Ranking variants of a minibinder against EF-hand calcium-binding domain-containing protein 11

The target is EF-hand calcium-binding domain-containing protein 11 from Artiodactyla, possibly one domain of it: MFLSQAGAQPRMWEASPSEHKKWVEVFKACDEDNKGYLSREDFKVAIVMLFGYKPSKIEADSVMSSVEPNTSGIVLKEFLSIVRKKKEAQVYWNEIRHIFTAFDRHYRGYLTLEDFKKAFRQVAPKLPERIILEVFREVDQDSDDHVSFKDFEYAMNYGQK

The starting design is an 81-residue minibinder: SREEAEELIDLVRRFGRGEIGIPDIEETLARVVPAPLLIRVVVKLLQARDYLRERGGDEYSRRMAREIAEEIIEIIREIPQ

Predicted complex (target, then binder):
């Protein structure tokens, strides 16, 4: 169960047995020397295979610093925990991204007040325009009349602390 | 007010069970939920509606809709009286 505090995302789907098996297979494939752990470089390859991106130096450093000092690698249990957390976040972020894209009718990467008005009229047409404007102002952190995806994501997580 | 918040919570629960739709909630929603939280609640209502509409009929979709409804209720309970 994905536990999210106040205003949290829906419970994310849990990894199926076949997805779990795939994660184990990726671990084994990246551990070419059968060491029982992944090096920093092995981990990067595993993330590319599973998520399609190369981890940043900061991300890789953070992961490697979390392992025992007497080893240079990430054991299977740690790897599975890392992958699970990333998949949970990816599913949540994709849902927020899809909603943002539905609001962003001009595909500009940001939302205007008119985009908000149109979206809210489709969903809750009885809401007064004054309230829609107030919501827009709250979400537009930089007060530049453009709600970026970052602003939108922050508003979706409002009250999480 | 506390009474208005409990009214909205009841409506959200009925929505999560598929008994009513978003139009049945929106007037109470506008009265109860302040603007900073309103976008979060509306988005969650849309997510739950999608489960109830396009995936309706199976237990997974119904469970997801009820869980999202409970998340909305948690937001409502954090609103100052």
């Amino acid at each position: 169960m994905f536990l999210s505090q106040a205003g949290a995302q829906p419970r994310m789907w849990e990894a199926s047995p076949s997805e779990h098996k795939k994660w184990v297979e990726v671990f084994k494939a990246c551990d070419e020397d059968n060491k029982g752990y992944l090096s920093r470089e092995d981990f990067k390859v595993a993330i590319v295979m599973l998520f399609g991106y190369k981890p940043s130096k900061i991300e890789a450093d953070s992961v490697m610093s979390s392992v025992e000092p007497n080893t240079s690698g990430i054991v299977l249990k740690e790897f599975l925990s890392i992958v699970r957390k990333k998949k949970e976040a990816q599913v949540y972020w994709n849902e927020i991204r899809h909603i943002f894209t539905a609001f962003d009718r001009h595909y500009r990467g940001y939302l205007t007040l008119e985009d908000f008005k149109k979206a809210f009229r489709q969903v809750a047409p009885k809401l007064p325009e004054r309230i829609i404007l107030e919501v827009f102002r709250e979400v537009d952190q930089d007060s530049d009349d453009h709600v970026s995806f970052k602003d939108f994501e922050y508003a979706m997580n409002y009250g999480q602390k | 007010s506390r009474e208005e918040a409990e009214e909205l919570i009841d409506l959200v629960r009925r929505f999560g069970r598929g008994e009513i739709g978003i139009p049945d909630i929106e007037e109470t929603l506008a009265r109860v939920v302040p603007a900073p939280l309103l976008i979060r609640v509306v988005v969650k209502l849309l997510q739950a509606r999608d489960y109830l509409r396009e995936r309706g009929g199976d237990e997974y979709s119904r469970r997801m809709a009820r869980e999202i409804a409970e998340e909305i209720i948690e937001i409502i309970r954090e609103i100052p009286q």

The site is largely helical and hydrophobic, including target Ile99, Phe120, Val123, Val135 and Met156. Binder helix 3 lies across it, helix 2 meets the target loop around Lys126, and helix 4 approaches target Arg11. All structures and binding effects here are model predictions, so experiments might disagree. Each round edits the baseline, the best design so far.

Problem: Would the p.Leu46Ala variant bind the target better or worse than the starting design?

Solution: Better, by prediction, and it becomes the baseline. On helix 3, alanine touches target Val123 as leucine did. The binder shifts, bringing its Ile22 against target Val123 and Ala124 and letting its Pro23 backbone hydrogen-bond to target Lys126. The smaller side chain may let helix 2 settle closer.

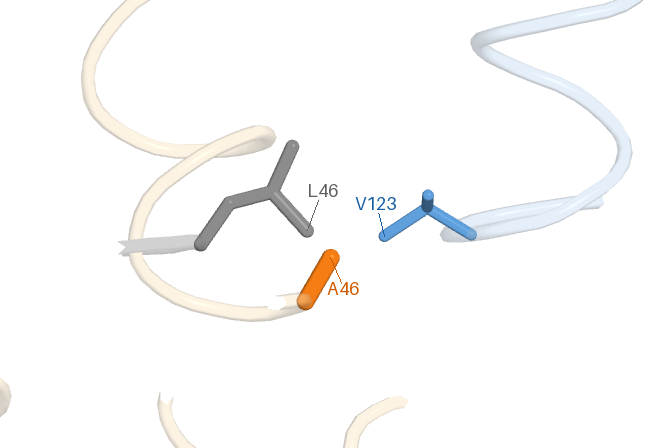
Edit p.Leu46Ala beside target Val123, with the old side chain gray, the new one orange and target residues blue. Only one of the repeated predictions is pictured each time, with dashes for its possible hydrogen bonds; a bond that most other predictions lack is treated as absent in the text.

Problem: After p.Pro23Ile, does the binder attach better than before?

Solution: No, modelled attachment is about the same, and the baseline stays. This helix 2 position trades its backbone hydrogen bond to target Lys126 for packing against that residue, perhaps an even exchange.

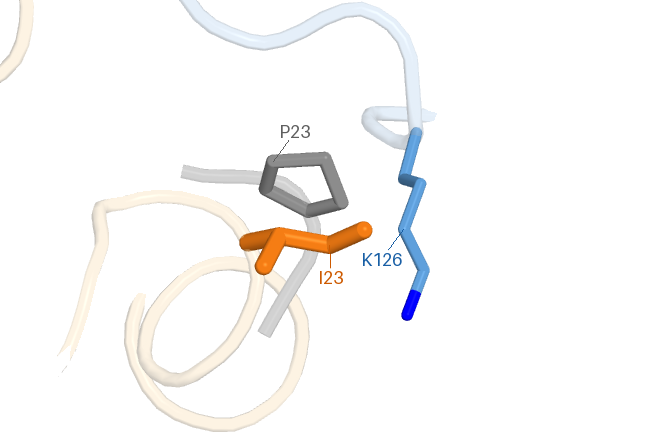
Edit p.Pro23Ile beside target Lys126.

Problem: Do p.Ala30Tyr and p.Glu74Ser together strengthen the binder's hold?

Solution: No, predicted binding stays roughly where it was, so neither is kept. On helix 2, Ala30 only grazes target Leu127, whereas tyrosine covers target Leu127, Pro128 and Ile131. However, the binder's Pro23 hydrogen bond disappears. Position 74, on helix 4, makes no lasting target contact with either side chain.

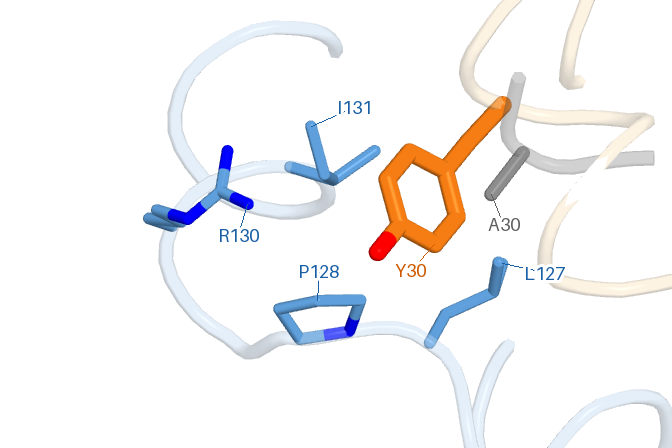
Edit p.Ala30Tyr near target Leu127, Pro128 and Ile131.

Problem: Do p.Ile22Leu and p.Ala30Met together strengthen or weaken the complex?

Solution: They are predicted to weaken it and are dropped. In the baseline, binder Ile22 rests against target Val123 and Ala124, while binder Ala30 skims target Leu127. The variant cannot be placed reliably on the target, so contacts cannot explain the loss, and neither helix 2 edit can be blamed alone.

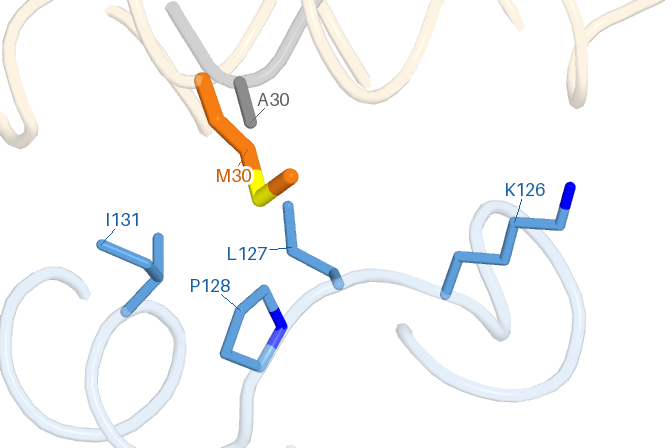
Edit p.Ala30Met with target Lys126, Leu127, Pro128 and Ile131.

Problem: Is the p.Pro36Arg variant likely to gain or lose affinity?

Solution: It is predicted to gain affinity, and the edit joins the baseline. Near the start of helix 3, arginine keeps proline's contact with target Glu138 and adds a hydrogen bond to the backbone of target Lys161. Binder Gln47 also engages target Leu3 and Glu95. A long, positive side chain plausibly suits this acidic edge.

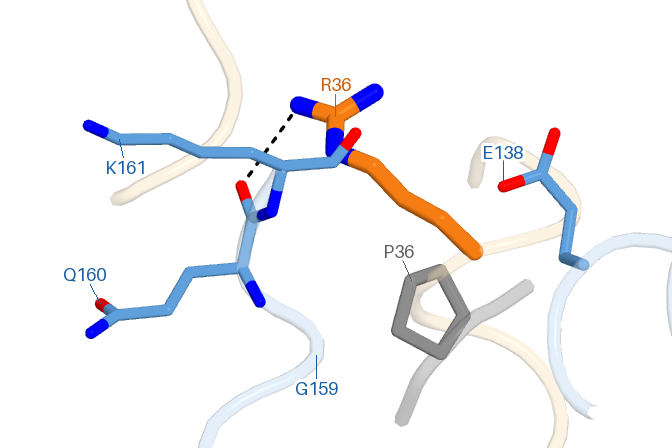
Edit p.Pro36Arg near target Glu138 and Lys161.

Problem: Would the p.Val43Leu variant bind better or worse than the baseline?

Solution: Far worse in the prediction, so valine stays. From the middle of helix 3, valine nestles against target Ile99, Phe103 and Met156. Leucine loses the phenylalanine, and binder Ile22 and Arg40 also lose contacts. Its extra length probably fits poorly, which new polar links to target Arg11 do not offset.

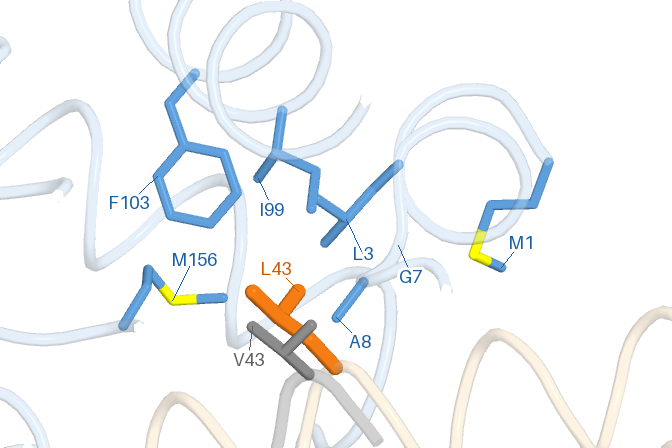
Edit p.Val43Leu among target Ile99, Phe103 and Met156.

Problem: Can you say whether the binder attaches better after p.Ala35Leu?

Solution: It is predicted to attach far less well, and alanine stays. Both side chains meet target Glu134 and Val135 from the start of helix 3. With leucine the binder moves, separating its Arg36 from target Glu138 and its Leu37 from target Gly159 and Gln160. The added bulk seems to displace this end of the helix.

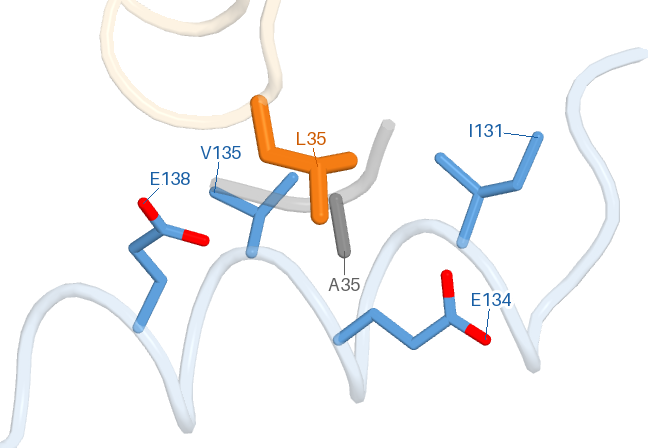
Edit p.Ala35Leu beside target Glu134, Val135 and Glu138.

Problem: Does p.Glu26Leu strengthen how the binder holds the target?

Solution: No, computed binding gets much weaker, and the edit is discarded. From helix 2, glutamate hydrogen-bonds to the backbone of target Lys126 and Leu127. Leucine still touches target Ala124 and Lys126 but cannot form those bonds. The binder shifts and loses contacts at its Ile22 and Pro23, suggesting that glutamate anchors this helix.

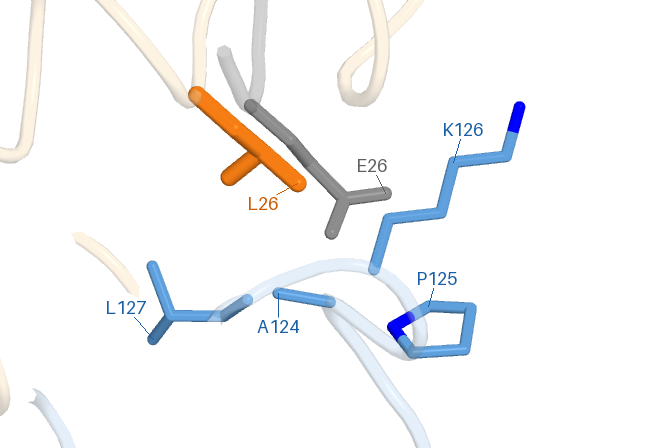
Edit p.Glu26Leu beside target Ala124 through Leu127.

Problem: Does p.Val43Trp strengthen or weaken the complex?

Solution: It weakens the modelled complex, so valine stays again. Like leucine, tryptophan keeps target Ile99 and Met156 but loses target Phe103, and this time the binder shifts. Both larger replacements fare worse, which suggests that space here is limited.

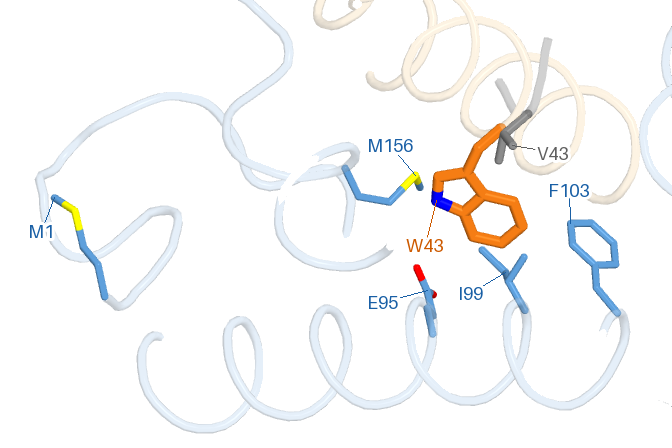
Edit p.Val43Trp among target Ile99, Phe103 and Met156.

Problem: Is a variant with p.Ile39Leu and p.Val42Ile likely to gain or lose affinity?

Solution: A gain is predicted, and both helix 3 edits enter the baseline. Leu39 keeps isoleucine's contacts with target Phe103 and Phe120 and adds target Phe152 and Met156. Ile42, like valine, meets target Phe120 and Val123. The pair probably fills the hydrophobic surface more fully, though neither edit can be credited alone.

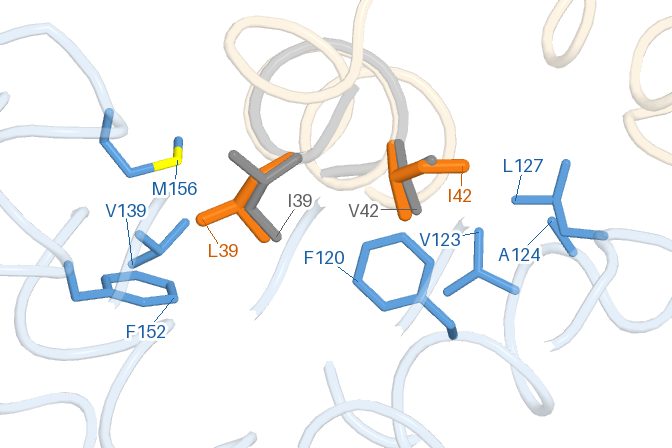
Edits p.Ile39Leu and p.Val42Ile among target Phe120, Val123, Phe152 and Met156.

Problem: Would the p.Leu39Ser variant bind better or worse than the baseline?

Solution: Far worse, the model predicts, and leucine stays. Leucine presses against target Phe103, Phe120, Phe152 and Met156, whereas serine merely brushes the pocket lining. A small polar side chain likely leaves this hydrophobic space underfilled.

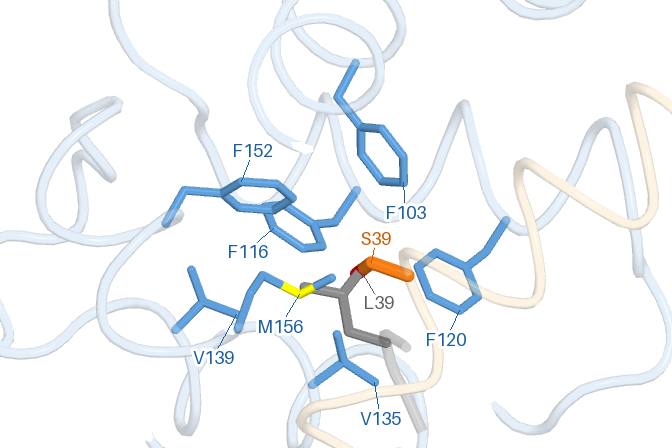
Edit p.Leu39Ser among target Phe103, Phe120, Phe152 and Met156.

Problem: Does the binder attach better after p.Ile68Tyr?

Solution: No, it is expected to attach about as before, and the baseline stands. On helix 4, isoleucine's packing against target Arg11 gives way to a tyrosine hydrogen bond with target Glu95. Binder Asp50 loses its bond to the backbone of target Ser4, so gains and losses may cancel.

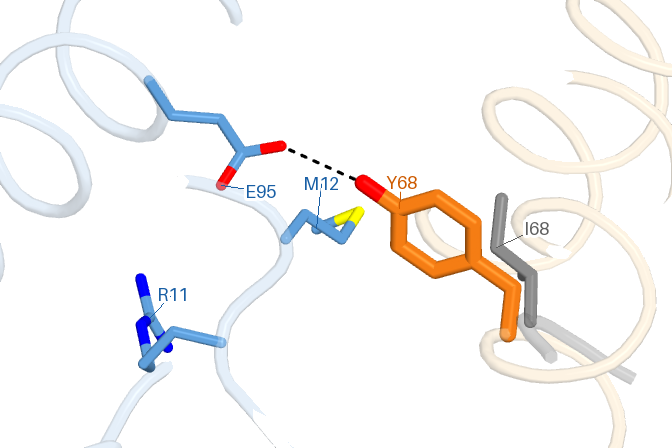
Edit p.Ile68Tyr near target Arg11, Met12 and Glu95.

Problem: Does p.Arg40Asn strengthen the binder's hold?

Solution: No, predicted binding is roughly unchanged, and arginine stays. On helix 3, arginine lies against target Ala155 and Met156. Asparagine keeps the methionine contact and hydrogen-bonds to its backbone, which may compensate for the shorter reach.

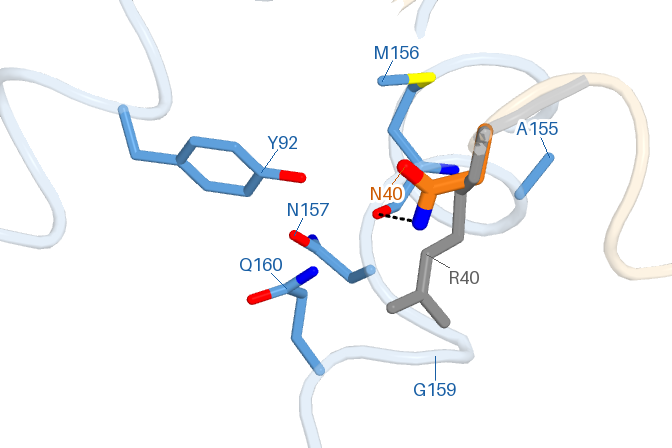
Edit p.Arg40Asn near target Ala155, Met156 and Asn157.

Problem: Does p.Arg53Tyr strengthen or weaken the complex?

Solution: Neither, by prediction, so it is not kept. Late in helix 3, arginine only just reaches target Met1, and tyrosine has no persistent partner. The position appears peripheral.

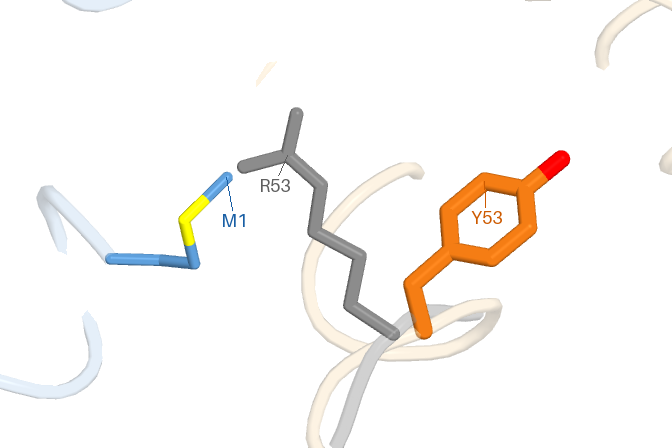
Edit p.Arg53Tyr with target Met1.

Problem: Is a variant with p.Glu26Tyr and p.Arg53Glu likely to gain or lose affinity?

Solution: A large loss is predicted, and both are dropped. Tyr26 leans on target Lys126 and Leu127 without glutamate's hydrogen bonds to their backbone, while position 53 still scarcely reaches target Met1. The lost bonds are a plausible cause, echoing p.Glu26Leu, but this round does not separate the edits.

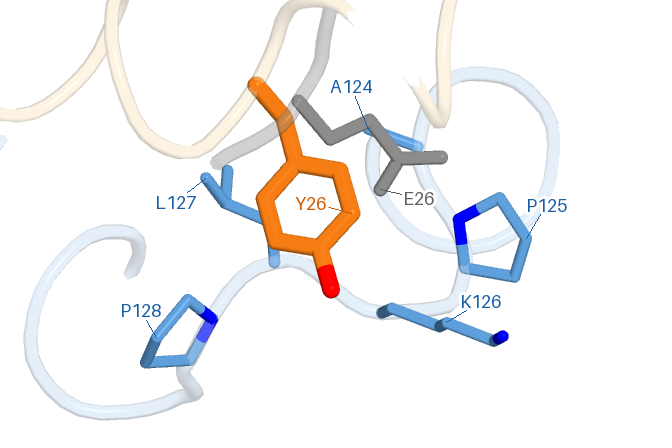
Edit p.Glu26Tyr beside target Ala124 through Pro128.

Problem: Would the p.Arg40Leu variant bind better or worse than the baseline?

Solution: Neither; computed binding is about the same, and arginine remains. Leucine gives up target Ala155 but retains target Met156. Arginine, asparagine and leucine all touch that methionine and rank alike, so charge seems unimportant here.

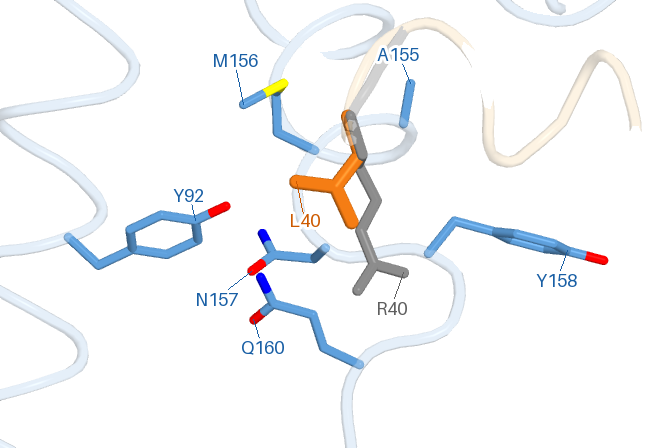
Edit p.Arg40Leu near target Ala155 and Met156.

Problem: After p.Ala30Arg, does the binder attach better?

Solution: No, modelled attachment is much as before, and alanine stays. Alanine grazes target Leu127 and Ile131, while arginine lies along target Pro128 and Ile131. As in the tyrosine variant, extra contact here brings no evident benefit.

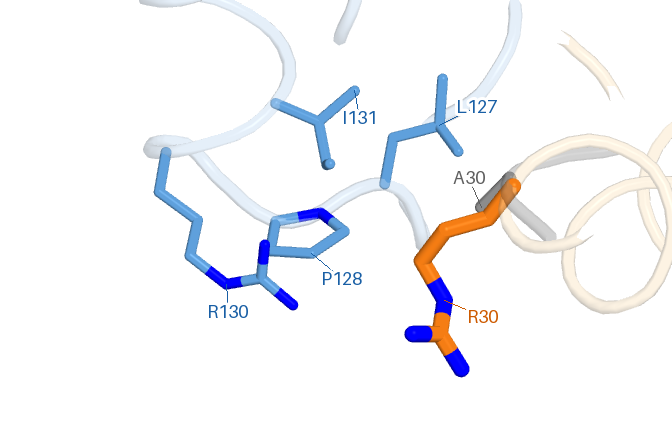
Edit p.Ala30Arg near target Leu127, Pro128, Arg130 and Ile131.

The best design carries p.Pro36Arg, p.Ile39Leu, p.Val42Ile and p.Leu46Ala. It ranks far above the start in predicted binding, and its interface is modelled with confidence.

Its sequence is: SREEAEELIDLVRRFGRGEIGIPDIEETLARVVPARLLLRVIVKLAQARDYLRERGGDEYSRRMAREIAEEIIEIIREIPQ

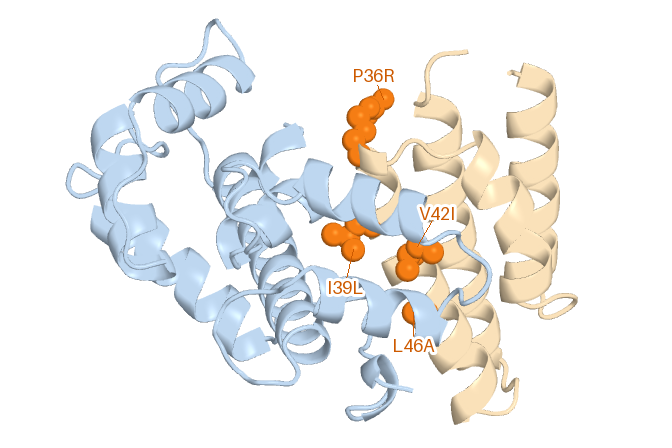
The whole final complex, with the target pale blue, the binder pale orange and side chains that differ from the start as orange spheres.

Against this target, the predictions favor a closely fitted hydrophobic face on binder helix 3. That means leucine at 39 among the target's phenylalanines, paired with isoleucine at 42, compact valine at 43, and small alanines at 35 and 46. Around this core, they favor glutamate at binder position 26 to hydrogen-bond with the backbone of target Lys126 and Leu127, and arginine at 36 beside target Glu138.

Binder positions 23, 30, 40, 53 and 68 accept the single edits tried without predicted gain. The changes to avoid are extra bulk at 35, 43 or 46, a small polar side chain at 39, and replacements at 26 that give up the hydrogen bonds to the target loop.